The target is a bacterial plasmid stabilization protein: MHQVIYTEKANEDLRNIDYSVAKRILKKILFFANQKDPLAFAKRLTNTDLGAYRFRIGDYRAIFDTDRQGNIYLLKILRIKHRKDIYNL

The starting design is a 92-residue minibinder: MTPEEIIEMIINYVGRIMSEGADEALEIAREALEAVGRVPSIADRPKEDFKNAIARFAEKIRQEASPATLEKYKDQAIDALFETLFTFMISQ

Predicted starting complex, target first:
Amino acid sequence: MHQVIYTEKANEDLRNIDYSVAKRILKKILFFANQKDPLAFAKRLTNTDLGAYRFRIGDYRAIFDTDRQGNIYLLKILRIKHRKDIYNL
Amino acid sequence: MTPEEIIEMIINYVGRIMSEGADEALEIAREALEAVGRVPSIADRPKEDFKNAIARFAEKIRQEASPATLEKYKDQAIDALFETLFTFMISQ
């Protein structure tokens, strides 16, 4: 399984989302991290300071940066936002 | 332990349980239950629900249930650990 860490801002974002939705989001992120290539499920972001990639999870986007050491990604979750709260992501 | 360390600990247990087959997942789930049990700031009700979900999973393993059934009960134990996590996060 690839590593996943959540920034303080990402934890705050999760806390402010409806509980059942936040649980689904976290479960889906861990599902992606358990795949051979988690980036196959991501879109690269090119026009934003928010982060390098995003996962799409229903109406939500998990914005993350990544680092790679050998065969293992570190997925650093920066923000978890509803699509209505972010532009072109 | 800081709130951030507690959150990271529970997330890591969830990932470890998800990554393993039934027997190993049960052992990790029991370890997770003991670890959260040592943290007084985590609410008791979700800890008890997690304990009960582990017991149901262990029963299905003992019954030699189908792989699909074992995954279902593993998922229910994971869901109970998620509830423990989110109840803690809200309390912060």

The site on the target is mostly helical. Leu14, Tyr19, Ala22, Leu26, Leu30 and Phe31 supply nonpolar surface, Arg15, Lys23 and Lys27 bring positive charge, and Asn11 and Asn34 offer polar amides. A strand running from Gln3 to Tyr6 also forms part of the site. The binder meets this surface with its first and fourth helices.

Every structure and outcome here is computed, and none comes from a binding experiment. Each variant is compared with the template, meaning the best design up to that point.

## Variant 1: Phe86→Leu

Phe86→Leu, in the binder's fourth helix, is predicted to weaken binding. In the template, the ring lies against target Tyr19, Ala22, Lys23 and Leu26. Leucine is still hydrophobic, but it is smaller and probably cannot cover the same patch. The variant has no reliably modelled binding position, so its contacts are unknown. Phe86 stays.

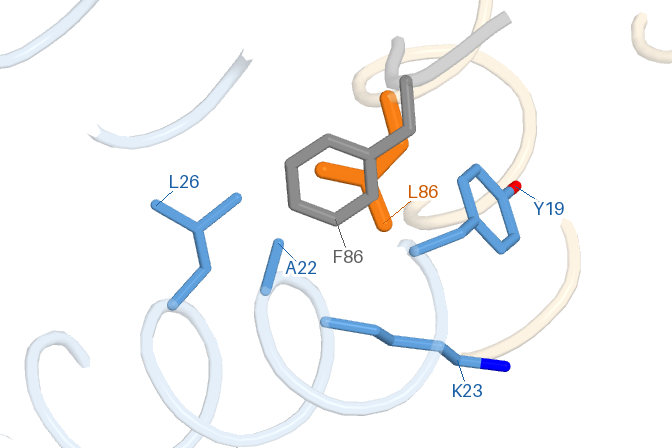
Phe86→Leu, with the old side chain in gray, the new one in orange, and target Tyr19, Ala22, Lys23 and Leu26 in blue. Throughout, dashed lines are the polar contacts of just the one model drawn; only those that persist from model to model count as bonds in the text.

## Variant 2: Met18→Asp

In the first helix, Met18→Asp is expected to hurt. The methionine rests on target Leu30, and with aspartate the placement of the binder becomes uncertain. A short, charged side chain is presumably a poor partner for leucine, which offers nothing to replace the water around a carboxylate. The template keeps Met18.

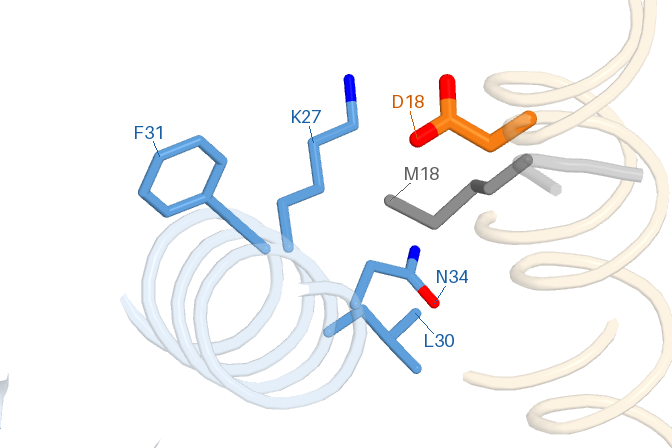
Met18→Asp beside target Lys27, Leu30, Phe31 and Asn34.

## Variant 3: Glu83→Gly

The Glu83→Gly variant outperforms the template in silico. Glutamate at this fourth-helix position leans on target Tyr19, whereas glycine hardly reaches it. Less contact does not by itself explain a gain, especially as glycine tends to destabilize helices. One possibility is that a charged group beside the tyrosine ring costs more than its packing returns. Gly83 is carried forward.

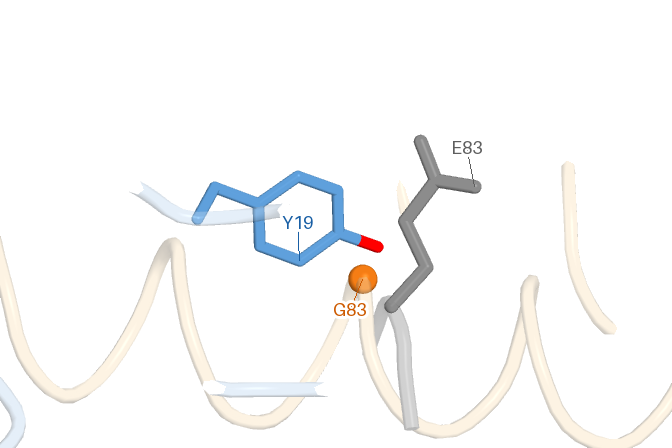
Glu83→Gly next to target Tyr19.

## Variant 4: Asp79→Gln

Asp79→Gln is predicted to weaken binding sharply. In the current template, this fourth-helix aspartate forms salt bridges with target Lys23 and Lys27 and also packs against Lys23. Glutamine can hydrogen bond but has no charge to offer the lysines, which is the likely problem. No trustworthy complex emerges for the variant, and Asp79 is retained.

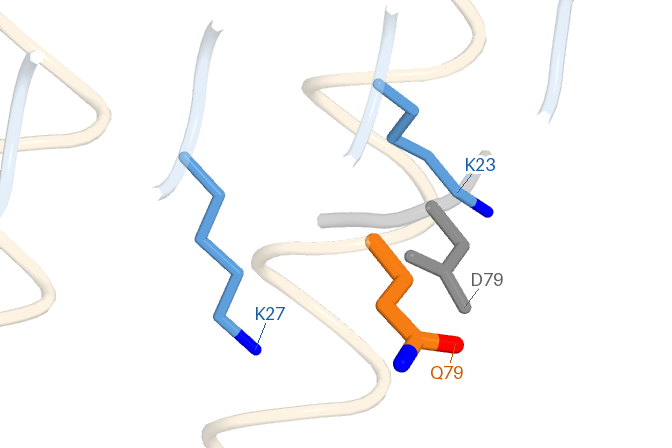
Asp79→Gln with target Lys23 and Lys27.

## Variant 5: Glu8→Gln

On the binder's first helix, Glu8→Gln is expected to help. The glutamate only grazes target Ile5. Glutamine packs against that residue and hydrogen bonds to the backbone of target Val4 and Tyr6.

An amide can both donate and accept hydrogen bonds, while a carboxylate only accepts, so glutamine plausibly suits the exposed backbone of a strand better. Binder Ile11 loses its contact with target Leu30, but the balance is favorable and Gln8 joins the template.

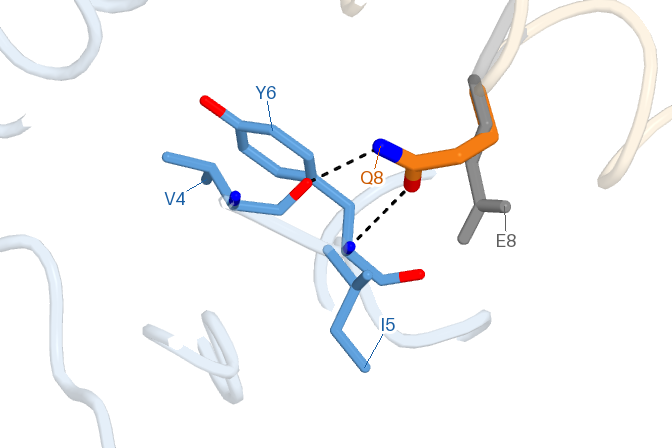
Binder Glu8→Gln alongside target Val4, Ile5 and Tyr6.

## Variant 6: Ile11→Val

With Ile11→Val, the design underperforms badly in silico. Both side chains reach from the first helix to target Tyr6, so the direct contact looks much the same. However, binder Gln8 loses its hydrogen bond to the Tyr6 backbone. Removing a single carbon may loosen the fit of this helix against the strand, although the visible change is modest for so large a penalty. Ile11 stays.

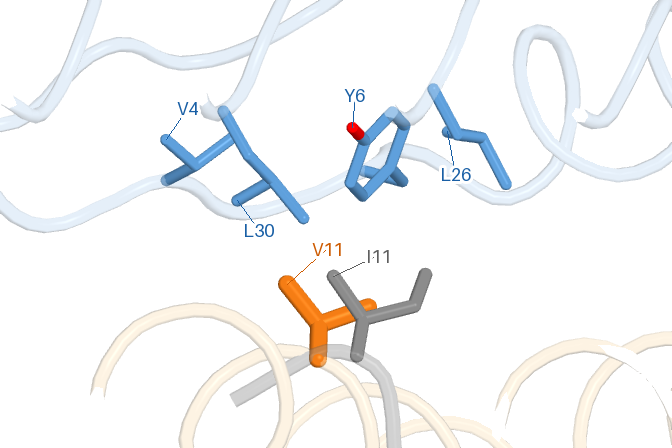
Ile11→Val among target Val4, Tyr6, Leu26 and Leu30.

## Variant 7: Phe82→Val

Phe82→Val, in the fourth helix, is predicted to strengthen binding substantially. Valine touches the same target residues as phenylalanine, namely Lys23, Leu26 and Lys27, and the differences appear on the first helix. Binder Ile11 regains target Leu30, the backbone of binder Gly15 hydrogen bonds to target Asn34, and binder Met18 picks up target Phe31. Binder Glu4 also no longer sits near the like charge of target Glu8.

In exchange, packing is lost between binder Ile7 and target Asn11, and between binder Gln8 and target Ile5. A reasonable reading is that the ring is too bulky here and valine lets the whole binder settle into a better position. Val82 is carried forward with Gln8 and Gly83.

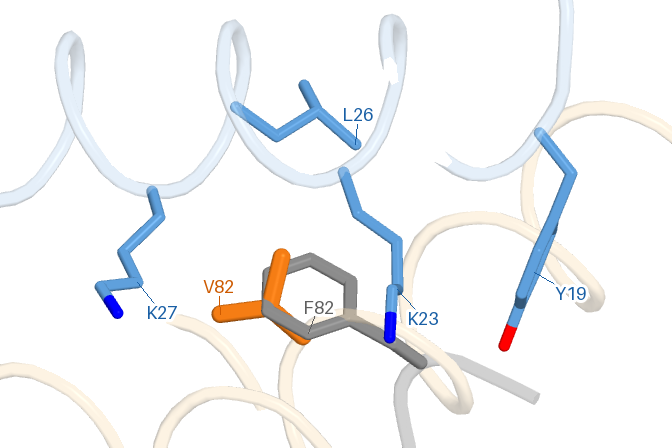
Phe82→Val with target Tyr19, Lys23, Leu26 and Lys27.

## Variant 8: Val14→Lys

The first-helix mutation Val14→Lys is expected to hurt a great deal. Valine makes a nonpolar contact with target Leu30, while the lysine variant cannot be placed on the target with any certainty. A long, cationic side chain probably fits poorly against a leucine, particularly on a surface that already carries positive charge. The template is unchanged.

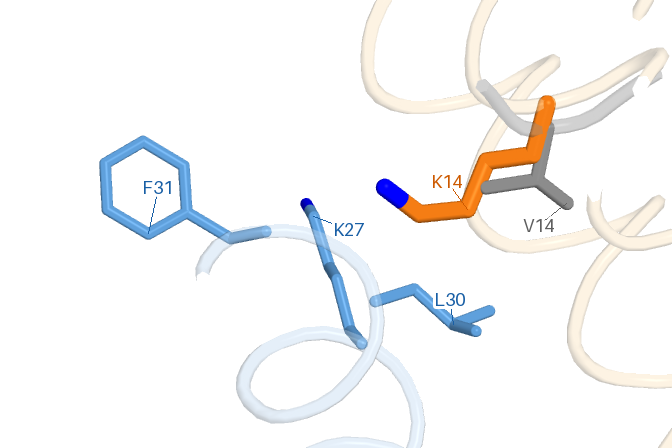
Val14→Lys near target Lys27, Leu30 and Phe31.

## Variant 9: Thr2→Ser

Thr2→Ser leaves predicted binding about where it is. The position lies in a loop at the binder's N-terminus, and neither residue makes lasting contact with the target. The lost methyl group apparently has no role at the interface, and the template keeps Thr2.

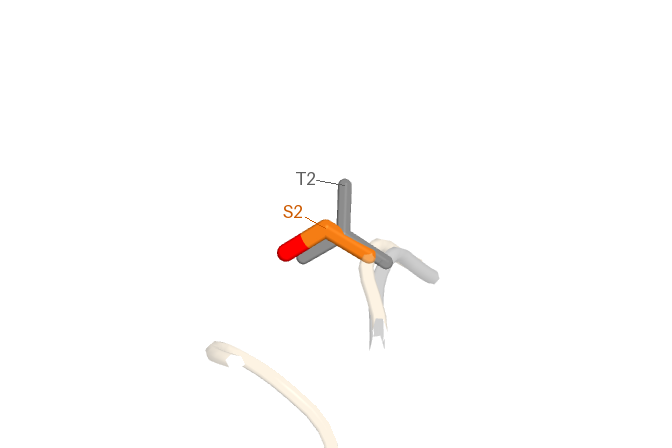
Thr2→Ser, with no target residue close enough to be drawn.

## Variant 10: Met89→Glu

Met89→Glu underperforms the template by a wide margin in silico. From the far end of the fourth helix, the methionine now nestles against target Tyr6 and Leu26. Glutamate has a similar reach but would bring a charge into that largely nonpolar spot, which likely accounts for the loss. The variant's modelled complex is too uncertain to confirm this, and Met89 stays.

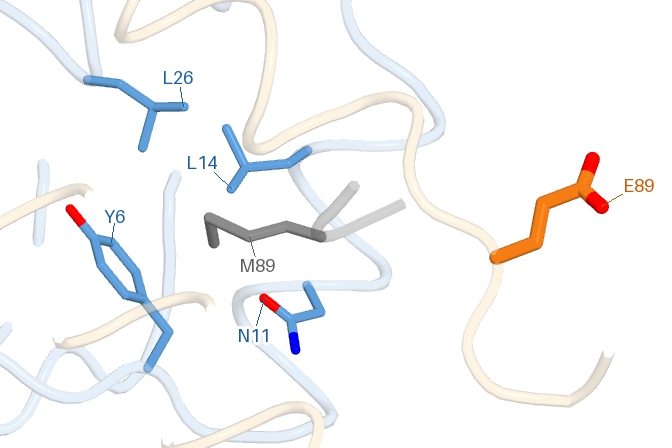
Met89→Glu, laid onto the template's pose, with target Tyr6, Asn11, Leu14 and Leu26.

## Variant 11: Asp79→Tyr

Asp79→Tyr is expected to hurt severely. Tyrosine lies against target Lys23 and Lys27, but the salt bridges that aspartate makes with them are gone. Since glutamine also fares very poorly here, the simplest inference is that the negative charge matters and mere contact with the lysines cannot replace it. Asp79 remains.

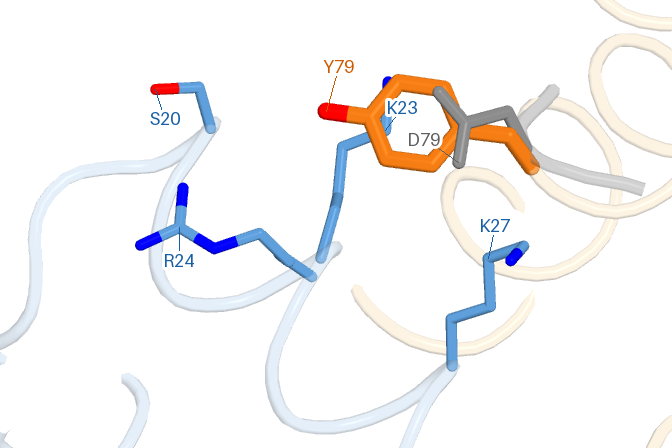
Asp79→Tyr beside target Ser20, Lys23, Arg24 and Lys27.

## Variant 12: Met89→Leu

In silico, Met89→Leu performs on a par with the template. Leucine preserves the packing against target Tyr6 and Leu26, and its backbone adds a hydrogen bond to target Asn11. Binder Ile11 also gains a contact with target Met1, yet these additions bring no clear benefit. Set beside the glutamate result, this suggests that hydrophobic character matters more than exact shape at position 89. The template keeps methionine.

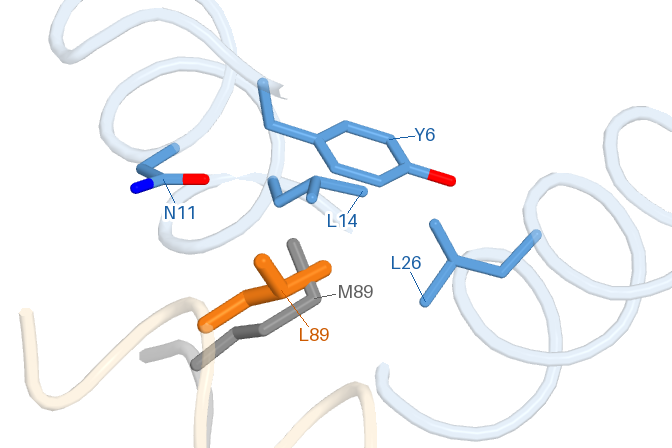
Met89→Leu among target Tyr6, Asn11, Leu14 and Leu26.

## Variant 13: Glu4→Ser

No real change is predicted for Glu4→Ser, near the start of the first helix. Neither side chain engages the target consistently. Binder Glu4 is already clear of target Glu8 in this template, so there is probably little repulsion left to relieve. The mutation is not kept.

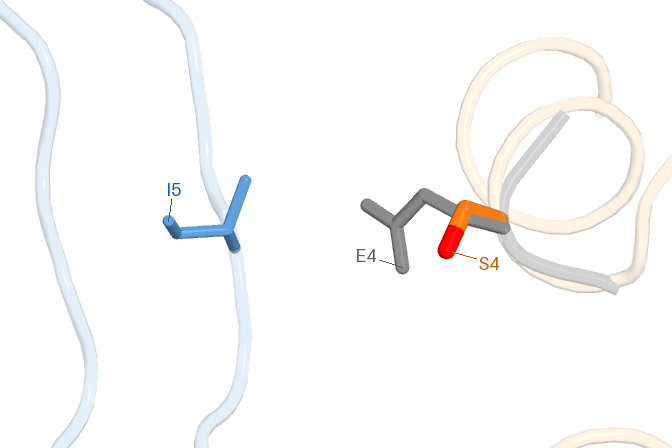
Glu4→Ser near target Ile5.

## Variant 14: Val14→Glu

Val14→Glu is predicted to weaken binding greatly. Glutamate still reaches target Leu30, but the neighboring binder Gly15 loses its backbone hydrogen bond to target Asn34. Charges of both signs now do very poorly here, which points to the cost of putting a charged group against nonpolar surface more than to any particular repulsion. Val14 stays.

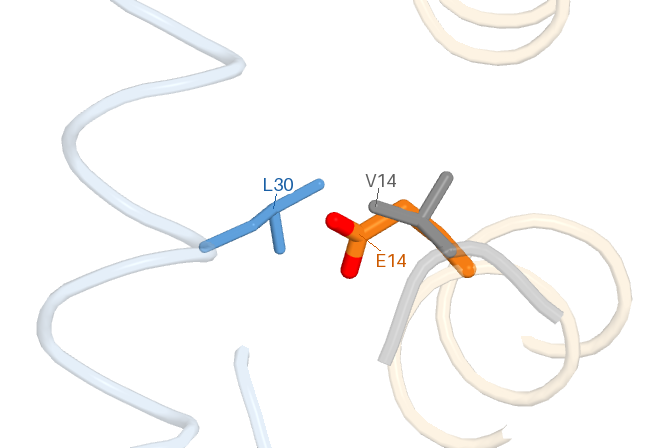
Val14→Glu against target Leu30.

## Variant 15: Pro67→Glu

Pro67→Glu is expected neither to help nor to hurt. This position, early in the fourth helix, has no persistent contact with the target as either proline or glutamate. That probably explains why a considerable change in chemistry has so little effect. The template retains Pro67.

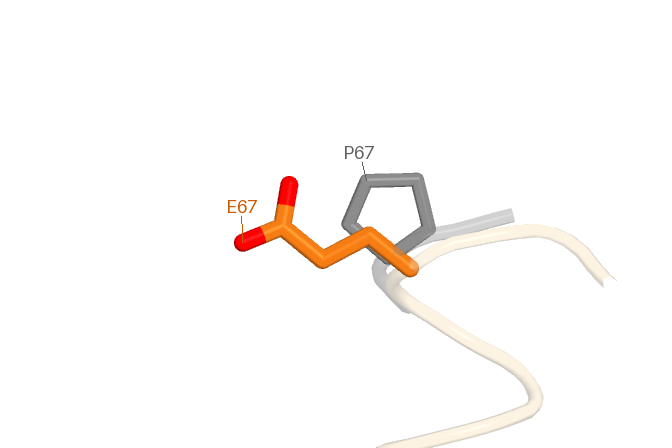
Pro67→Glu, with no target residue near enough to appear.

## Variant 16: Thr87→Ile

The Thr87→Ile variant roughly matches the template in silico. Threonine on the fourth helix only brushes target Tyr19, and the more hydrophobic isoleucine makes fuller contact with it. The contacts do not explain why that extra packing brings no gain. Thr87 is kept.

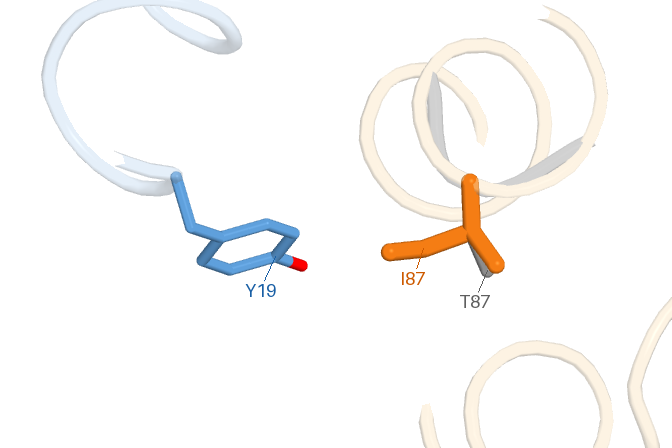
Thr87→Ile next to target Tyr19.

## Variant 17: Val82→Tyr

Val82→Tyr is expected to hurt considerably. Valine fits against target Lys23, Leu26 and Lys27, whereas tyrosine leaves the binder without a well-defined docking position. Phenylalanine is also much poorer than valine here, so both aromatic results support the idea that space is limited. Val82 stays in the template.

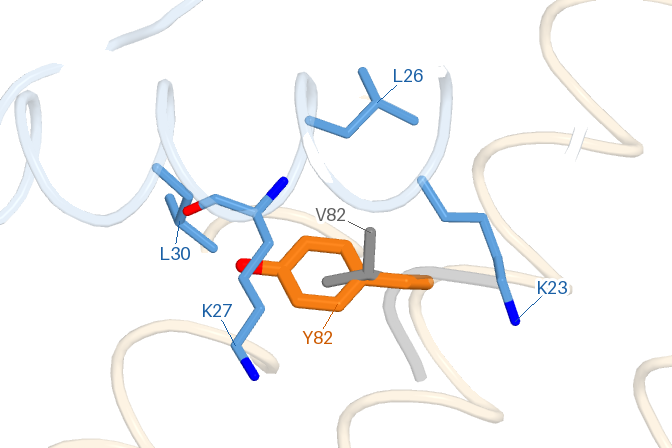
Val82→Tyr with target Lys23, Leu26, Lys27 and Leu30.

## Variant 18: Val14→Ile

Predicted binding is essentially unchanged by Val14→Ile. Isoleucine sits against target Leu30 just as valine does. Both are branched and nonpolar, so the position seems to accept a little extra bulk of that kind, in contrast to lysine or glutamate. With nothing gained, Val14 remains.

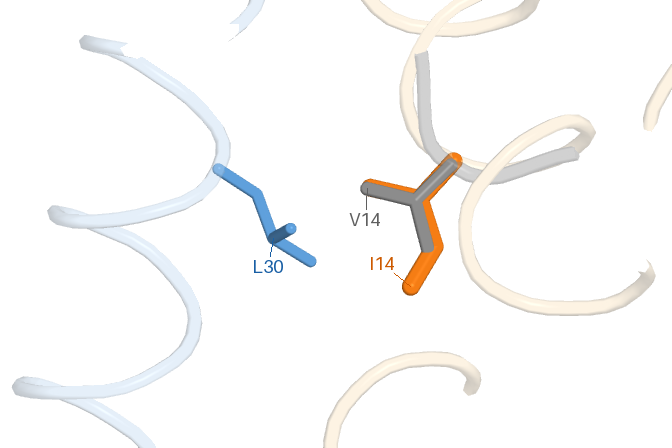
Val14→Ile beside target Leu30.

## Variant 19: Asp75→Lys

Asp75→Lys, a charge reversal on the fourth helix, underperforms in silico. Aspartate forms a salt bridge with target Lys27, and the variant has only a backbone hydrogen bond in its place. Binder Ile11 gains a contact with target Met1, but this appears insufficient to offset exchanging an ion pair for neighboring positive charges. Asp75 is retained.

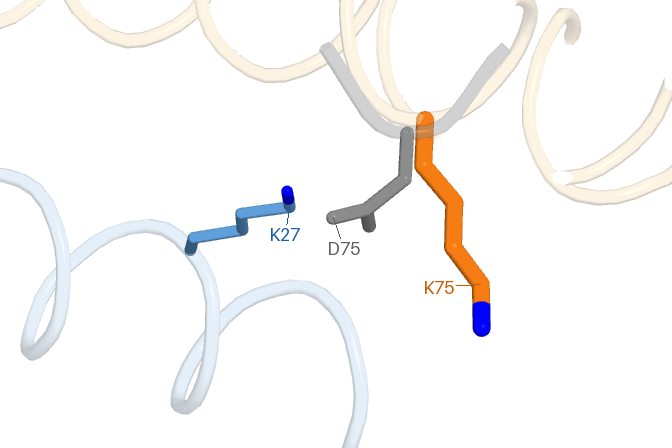
Asp75→Lys with target Lys27.

## The final design and what the predictions favor

The best design of the series is variant 7, which carries Glu8→Gln, Phe82→Val and Glu83→Gly. It far outperforms the starting design in silico, and its interface is modelled with confidence.

Its sequence is: MTPEEIIQMIINYVGRIMSEGADEALEIAREALEAVGRVPSIADRPKEDFKNAIARFAEKIRQEASPATLEKYKDQAIDALVGTLFTFMISQ

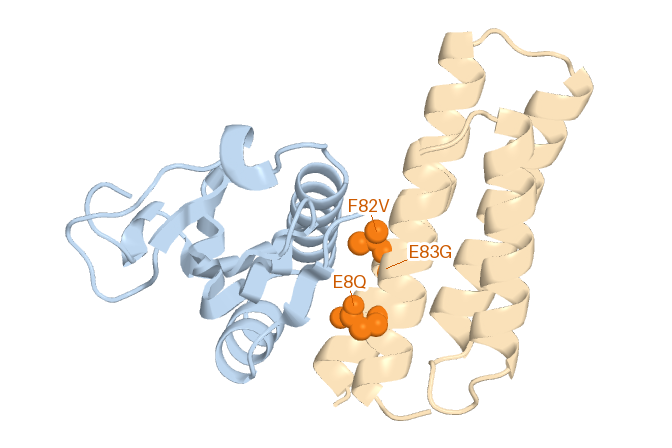
The final complex, with the target in pale blue, the binder in pale orange, and the side chains that differ from the start as orange spheres.

The predictions favor a nonpolar center with carefully sized side chains. On the binder's first helix, Ile11, Val14 and Met18 gather around target Leu30, with Met18 also reaching target Phe31. Position 11 prefers isoleucine to valine, while position 14 takes either. On the fourth helix, a compact valine is favored at position 82, against target Lys23, Leu26 and Lys27. Position 86 prefers phenylalanine to leucine for covering target Leu14, Tyr19, Ala22 and Leu26, and position 89 accepts methionine or leucine against target Tyr6 and Leu26. Binder Ile78 and Ile90 extend the modelled packing, though no variant tests them.

Around that center, the predictions favor matched polar groups. Binder Asp75 pairs with target Lys27, and binder Asp79 with both Lys23 and Lys27. A neutral amide at binder position 8 hydrogen bonds to the target strand at Val4, while binder Ser19 and the Gly15 backbone, both untested, engage target Asn34. Glycine is preferred to glutamate at binder position 83, and the mutations tried at positions 2, 4, 67 and 87 make little difference.

The changes expected to hurt, and so to avoid, are charged side chains at binder positions 14, 18 and 89, aromatic bulk at 82, smaller side chains at 11 and 86, and loss of the negative charges facing the target's lysines.